# Shaping a nanobody's interface with a MarR family regulator

The starting design was a nanobody (VHH) modelled against a MarR family DNA-binding transcriptional regulator from Micrococcales, where it lay across a helical surface and the adjoining loops.

Target sequence: MSGPVSAAEEYRLLIADVYELAGTSRRTSEALAADAGQTVARWHTLSVFSADPMTVADGARRLGLARQSVQRVVRDLLAEGLLTSSPNPDHRTAPLIGTTARGAAVLAELVERSDADRRARLAAGGLTGAELRAARLTLRAVLDTLR

Starting nanobody: QVQLVESGGGLVQAGGSLRLSCAASGNISSDFIMGWYRQTPGSQRELVATISRSGGKYAGNTNYVDSVKGRFTISGDNAKNTVYLQMSSLKPEDTAVYYCNLIDFPGGVDDASSYWGQGTQVTVSS

A model of the two together, with the target as the first chain:
Amino acid sequence: MSGPVSAAEEYRLLIADVYELAGTSRRTSEALAADAGQTVARWHTLSVFSADPMTVADGARRLGLARQSVQRVVRDLLAEGLLTSSPNPDHRTAPLIGTTARGAAVLAELVERSDADRRARLAAGGLTGAELRAARLTLRAVLDTLR
Amino acid sequence: QVQLVESGGGLVQAGGSLRLSCAASGNISSDFIMGWYRQTPGSQRELVATISRSGGKYAGNTNYVDSVKGRFTISGDNAKNTVYLQMSSLKPEDTAVYYCNLIDFPGGVDDASSYWGQGTQVTVSS
């Protein structure tokens, strides 16, 4: 083993682990949403429109999704009373979408369930805040190197 | 860690007013939702009011449960990371422990964290 070659190998393995972690984390979110009678798509849509009222196009850009996909979810959430639309002073044909009180409560429940699940999993796995902080700082250092 | 401290609760006669405050401290992102929930013994917490903050500004996305519309107003103070609930025309059914909540979005929509205060008692006598 040599230092420079070993670091390059560890970097490659680290990046593979980051991709796997992201996918695994998303799958746990899918299970949590399903248990609450929701989908990840509905959860993420509620999240993005809860921050600021914005157009469907803006929400889709923030989510990294096709506008048509987000429009379909927004239509469903509007019909269920979880989202609401309002006039857009900057654009007459593109309404601003925001959450209703019912939508805000559904979002809060999803977040609380997710937070509790992650807390329980981390405790069961014996992971400490110090270990997680060290990993996070290393990932930030890698990001800085690539920029 | 994020910490939330509520204040402003107390005993008030029906028809009276109270102003609740919730001061948030710790490492909070620029995007979060703060709000108030209330709970009576034996019941689940009920959303009362929420207000969103995006890009360091309270954006005006506010929500109220129907039973408090027109009587309660939620507002925020960017300089102190503090939200307020102005409660007017109080009724005995508003009696509850009021909890401040913050939902922080440090990693975007996928990774939200929820934080709760210790609660402040509001008692409305008839």

All structures and binding effects described here were predicted by computation, and none was measured in a laboratory. Residues are numbered sequentially along each chain, without an antibody numbering scheme.

The nanobody's CDR1 and CDR2 met the target's S50–P53 loop, where binder I33 packed against S50 and binder S52 and S54 hydrogen-bonded to the A51 backbone and D52, respectively. Framework N61 also held this loop, while framework N63 and L47 covered target T99–A101 and A104/A105. In CDR3, I103 and A112 rested on target V111, V109 and D110 met target H44, and D111 formed a salt bridge with target R118.

Each variant was made from, and compared with, the best design so far, called the template.

## The target loop and its neighbouring helices

S54Y scored below the starting design. Tyrosine reached target A51 and R62 but gave up the serine's hydrogen bond to target D52, suggesting that the small polar contact was worth more than the added bulk.

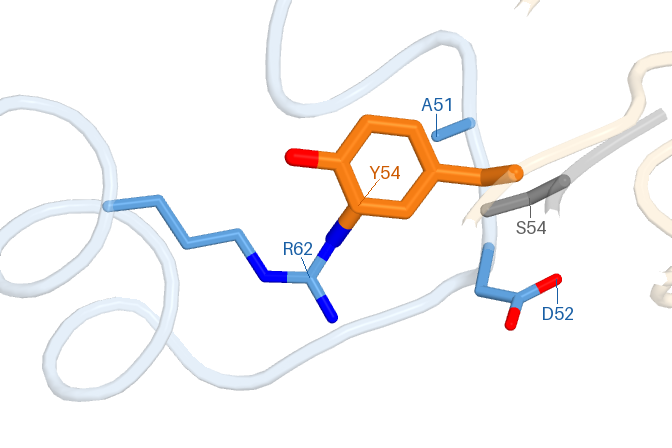
S54Y beside target A51, D52 and R62, with the old side chain gray, the new one orange and target residues blue. Here and below, any dashes link polar atoms that lie close in one sampled model; only those that persist from model to model count as bonds in the text.

I33V/F105D was predicted to be very harmful, and no reliable complex emerged. The pair shortened the side chain against target S50 and put a charge near hydrophobic target L107. Either could have been responsible.

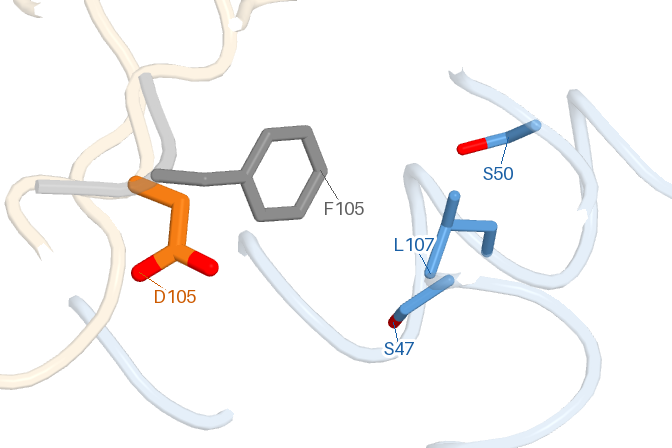
F105D, overlaid on the template's pose, with target S47, S50 and L107.

With A59F/I103L, predicted binding was sharply reduced, and the nanobody could not be placed with confidence. Binder A59 had rested on target D52, and I103 on target A108 and V111. A bulky ring or altered branching may have spoiled the fit.

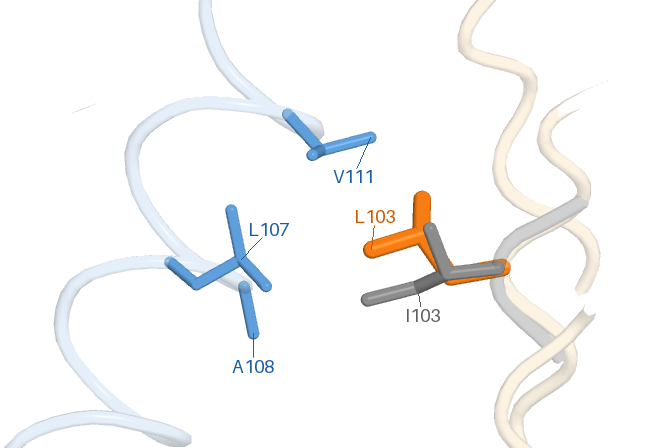
I103L, overlaid on the template's pose, with target L107, A108 and V111.

V109I/S113G was expected to be a weaker binder. Although larger than valine, isoleucine kept only target H44 and S47, losing V48 and L63. Binder position 113 remained peripheral, though glycine may have loosened CDR3.

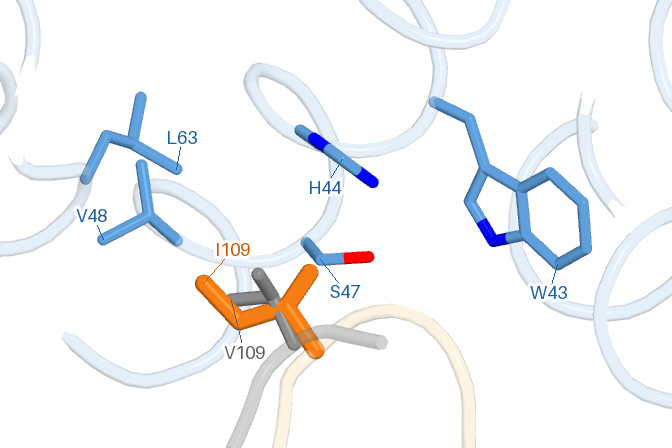
V109I among target W43, H44, S47, V48 and L63.

## CDR1 and the tip of CDR3

D31R was predicted to improve binding and became the template. The aspartate had made no lasting contact, whereas arginine hydrogen-bonded to the target's V48 backbone, packed against A51 and R62, and formed a salt bridge with D52. Its reach apparently outweighed the nearby like charge of target R62. Binder K57 and Y58 also picked up target D90 and N88.

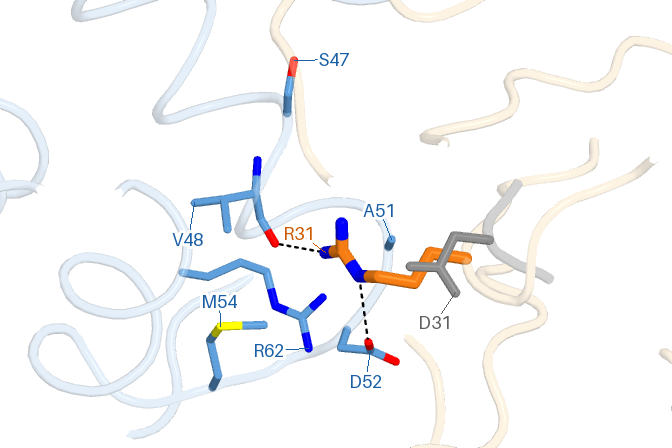
D31R with target V48, A51, D52 and R62.

R31F/D110Y/S114K scored far below this template. Phenylalanine kept the arginine's packing but none of its polar bonds, and tyrosine lost the aspartate's hydrogen bonds to target S29 and H44. Lysine exchanged a backbone bond to target D115 for contacts with A108 and V111. The lost polar bonds were a plausible cause, but no replacement could be singled out.

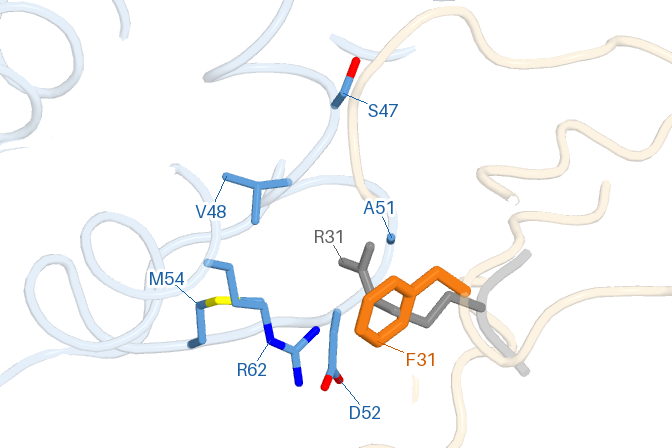
R31F with target V48, A51, D52 and R62.

Predicted binding improved with S52G/V109P, and both replacements were carried forward. Binder V109 had lost its steady contacts in the template, and proline restored packing on target H44 and L63, perhaps also stiffening CDR3. Glycine gave up a bond to the target's A51 backbone, while binder R31 traded its salt bridge for a bond to the target's S47 backbone. The two contributions could not be separated.

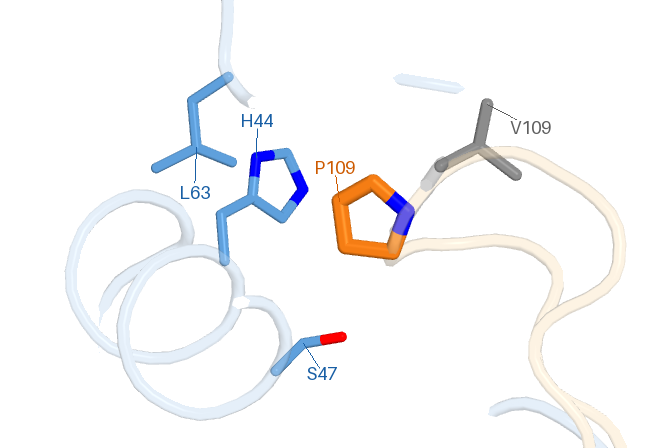
V109P with target H44, S47 and L63.

## CDR2 and the rim of the interface

S54I was predicted to impair binding. Isoleucine could not hydrogen-bond to target D52 and found no stable partner, and binder R31 and N61 lost bonds to the target backbone. As with tyrosine, the result pointed to a preference for a small polar residue here.

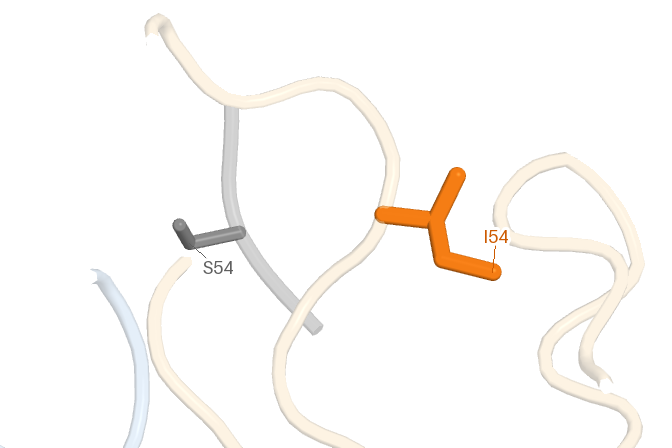
S54I, with the old binder overlaid on the new pose and no target residue near enough to draw.

G52S/G56N scored below the template. Serine regained its bond to the target's A51 backbone, but asparagine only grazed target D52 and P53. Binder R31 and N61 lost their bonds to the target's S47 and F49 backbone, which may have outweighed the gains.

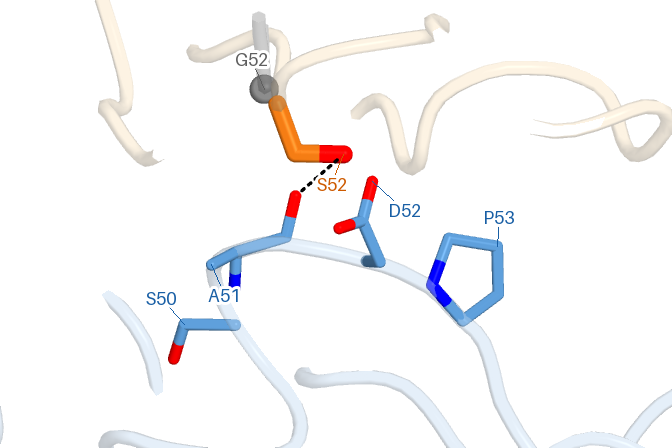
G52S against target S50, A51, D52 and P53.

G52S/P109R left predicted binding essentially unchanged, so the template stayed. Arginine preserved the packing on target H44 and L63 and added bonds to the R62 and L63 backbone. Serine lay against target A51, and binder R31 again lost its bond to target S47, so gains and losses may have cancelled.

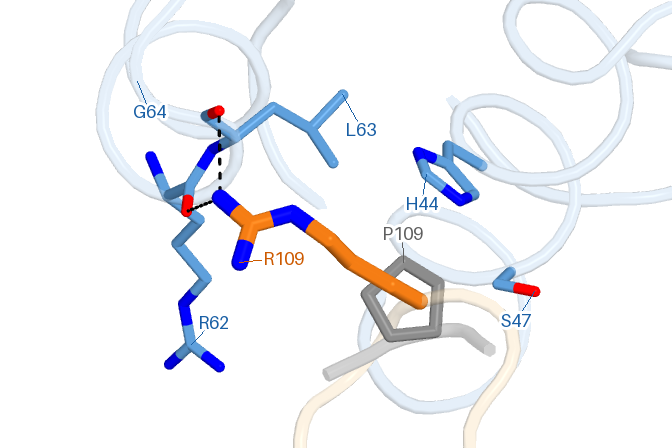
P109R with target H44, S47, R62 and L63.

S113E was predicted to be harmless but no real help, and was not kept. Like serine, glutamate only brushed target V111 and D115, as would fit a position at the rim.

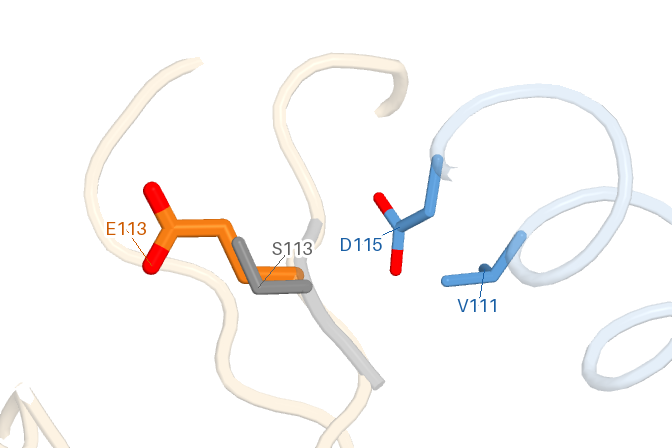
S113E near target V111 and D115.

R53T scored about level with the template and was set aside. Neither side chain did more than skim the target loop. Binder S54 and N61 gained contacts while K57 and Y58 lost some, apparently an even exchange.

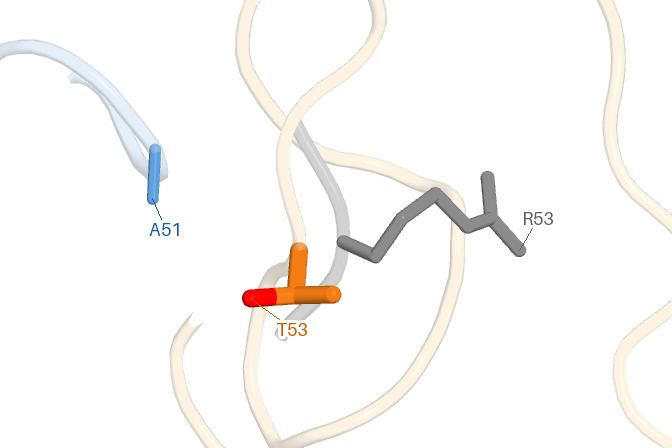
R53T near target A51.

G52N/A59L was expected to be a much weaker binder. Asparagine bonded to the target's A51 backbone, but leucine found no steady partner, and framework L47 slipped from target A104 and A105 to A101. Extra bulk in CDR2 may have shifted the whole nanobody.

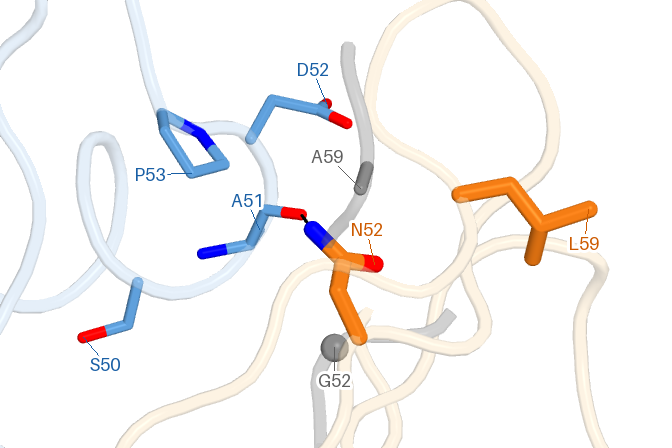
G52N/A59L along target S50, A51, D52 and P53.

## The helical face from target A104 to R118

R53T/F105W/S114M was predicted to be helpful and became the template. Tryptophan kept the phenylalanine's contact with target L107 and also packed against S47. Methionine replaced a hydrogen bond to target E112 with packing along A108, V111 and E112, retaining the backbone bond to D115. Since R53T alone had been neutral, the gain probably came from one or both larger side chains covering more helical surface.

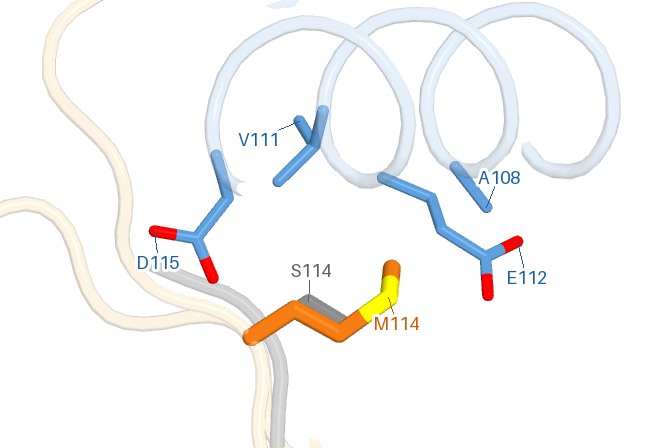
S114M with target A108, V111, E112 and D115.

T50M scored far below the new template. Methionine packed against target A104, which threonine had scarcely reached, so the contacts did not explain the loss.

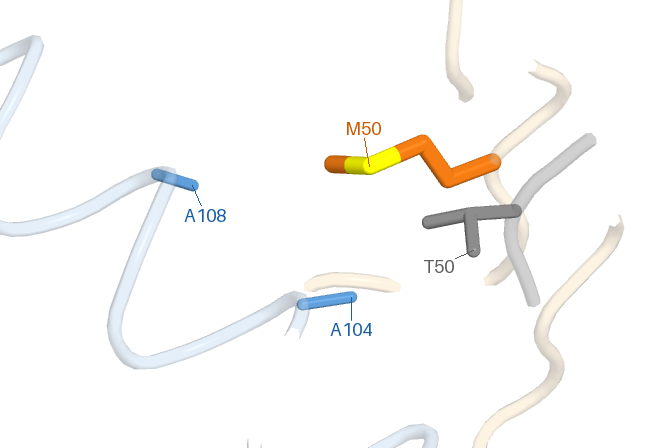
T50M near target A104 and A108.

Predicted binding was about the same with T53V/W105L/D111Q, which was not adopted. Valine stayed peripheral, leucine lost the tryptophan's packing, and glutamine lost the salt bridge to target R118. Renewed bonds from binder R31 to target V48 and D52 may have compensated, but neither the tryptophan nor that salt bridge appeared essential.

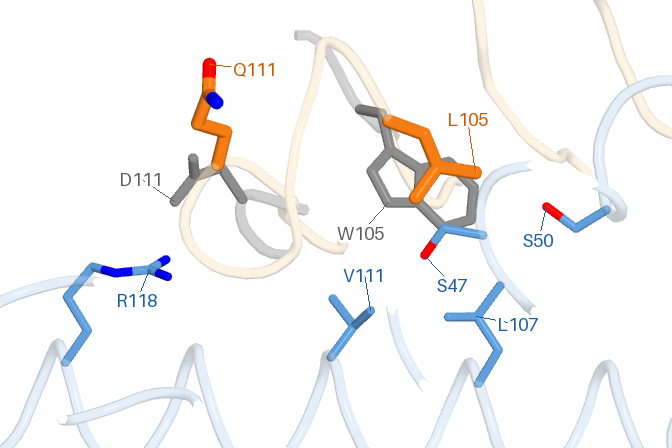
W105L/D111Q with target S47, S50, L107 and R118.

T53A/D111Q was predicted to be neutral, leaving the template in place. Alanine made only glancing contact with target A51, and the salt bridge to target R118 again disappeared without evident cost. Surface charge pairs often contribute little because water competes for both partners.

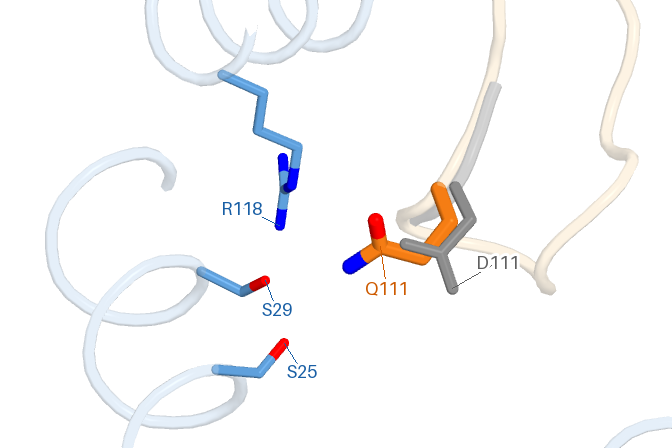
D111Q near target S25, S29 and R118.

I33D/P109Y/M114V was predicted to impair binding severely and gave no dependable placement. It put a charge where isoleucine had packed on target S50 and A51, a large ring where proline had met target H44 and L63, and a shorter side chain against target A108, V111 and E112. Any of these could have disrupted the interface.

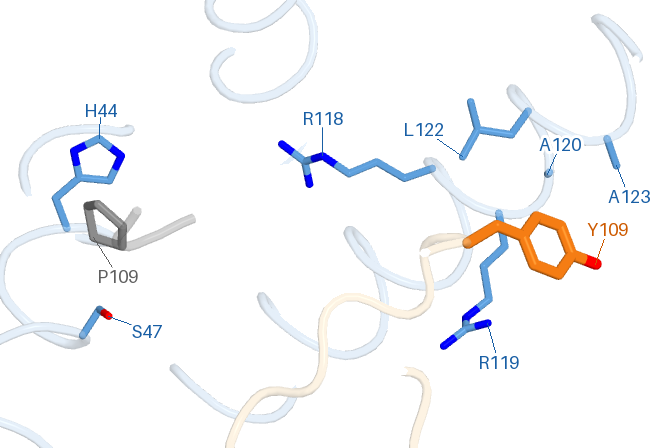
P109Y, overlaid on the template's pose, with target residues including H44, S47, R118 and L122.

## The interface as a whole

The best design carried D31R/S52G/R53T/F105W/V109P/S114M. It was expected to be a much stronger binder than the starting nanobody, and its interface was modelled with confidence.

Final nanobody: QVQLVESGGGLVQAGGSLRLSCAASGNISSRFIMGWYRQTPGSQRELVATIGTSGGKYAGNTNYVDSVKGRFTISGDNAKNTVYLQMSSLKPEDTAVYYCNLIDWPGGPDDASMYWGQGTQVTVSS

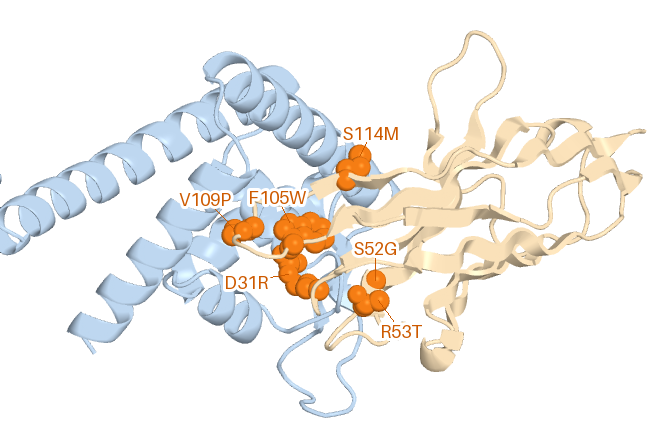
The final complex, with the target pale blue, the binder pale orange and side chains that differ from the start as orange spheres.

Against this target, the predictions favored hydrophobic cover for the helical face from A104 to E112, supplied by binder L47, I103, W105, A112 and M114, although leucine was tolerated at 105 in one combination. Near target H44 and L63, proline or arginine fitted at binder 109, beside a hydrogen-bonding D110. Around the target loop, they favored a long hydrogen-bond donor at binder 31, a small polar residue at 54 and, less certainly, small residues at 52 and 59. Framework N61 and N63 bonded to the target backbone but were never varied.

Binder positions 53, 111 and 113 tolerated the replacements tried. The predictions argued directly against bulky residues at binder 54 and methionine at 50. Combined variants also cautioned against aspartate at binder 33 or 105, aromatic rings in place of R31, P109 or D110, and added bulk at 52 and 59.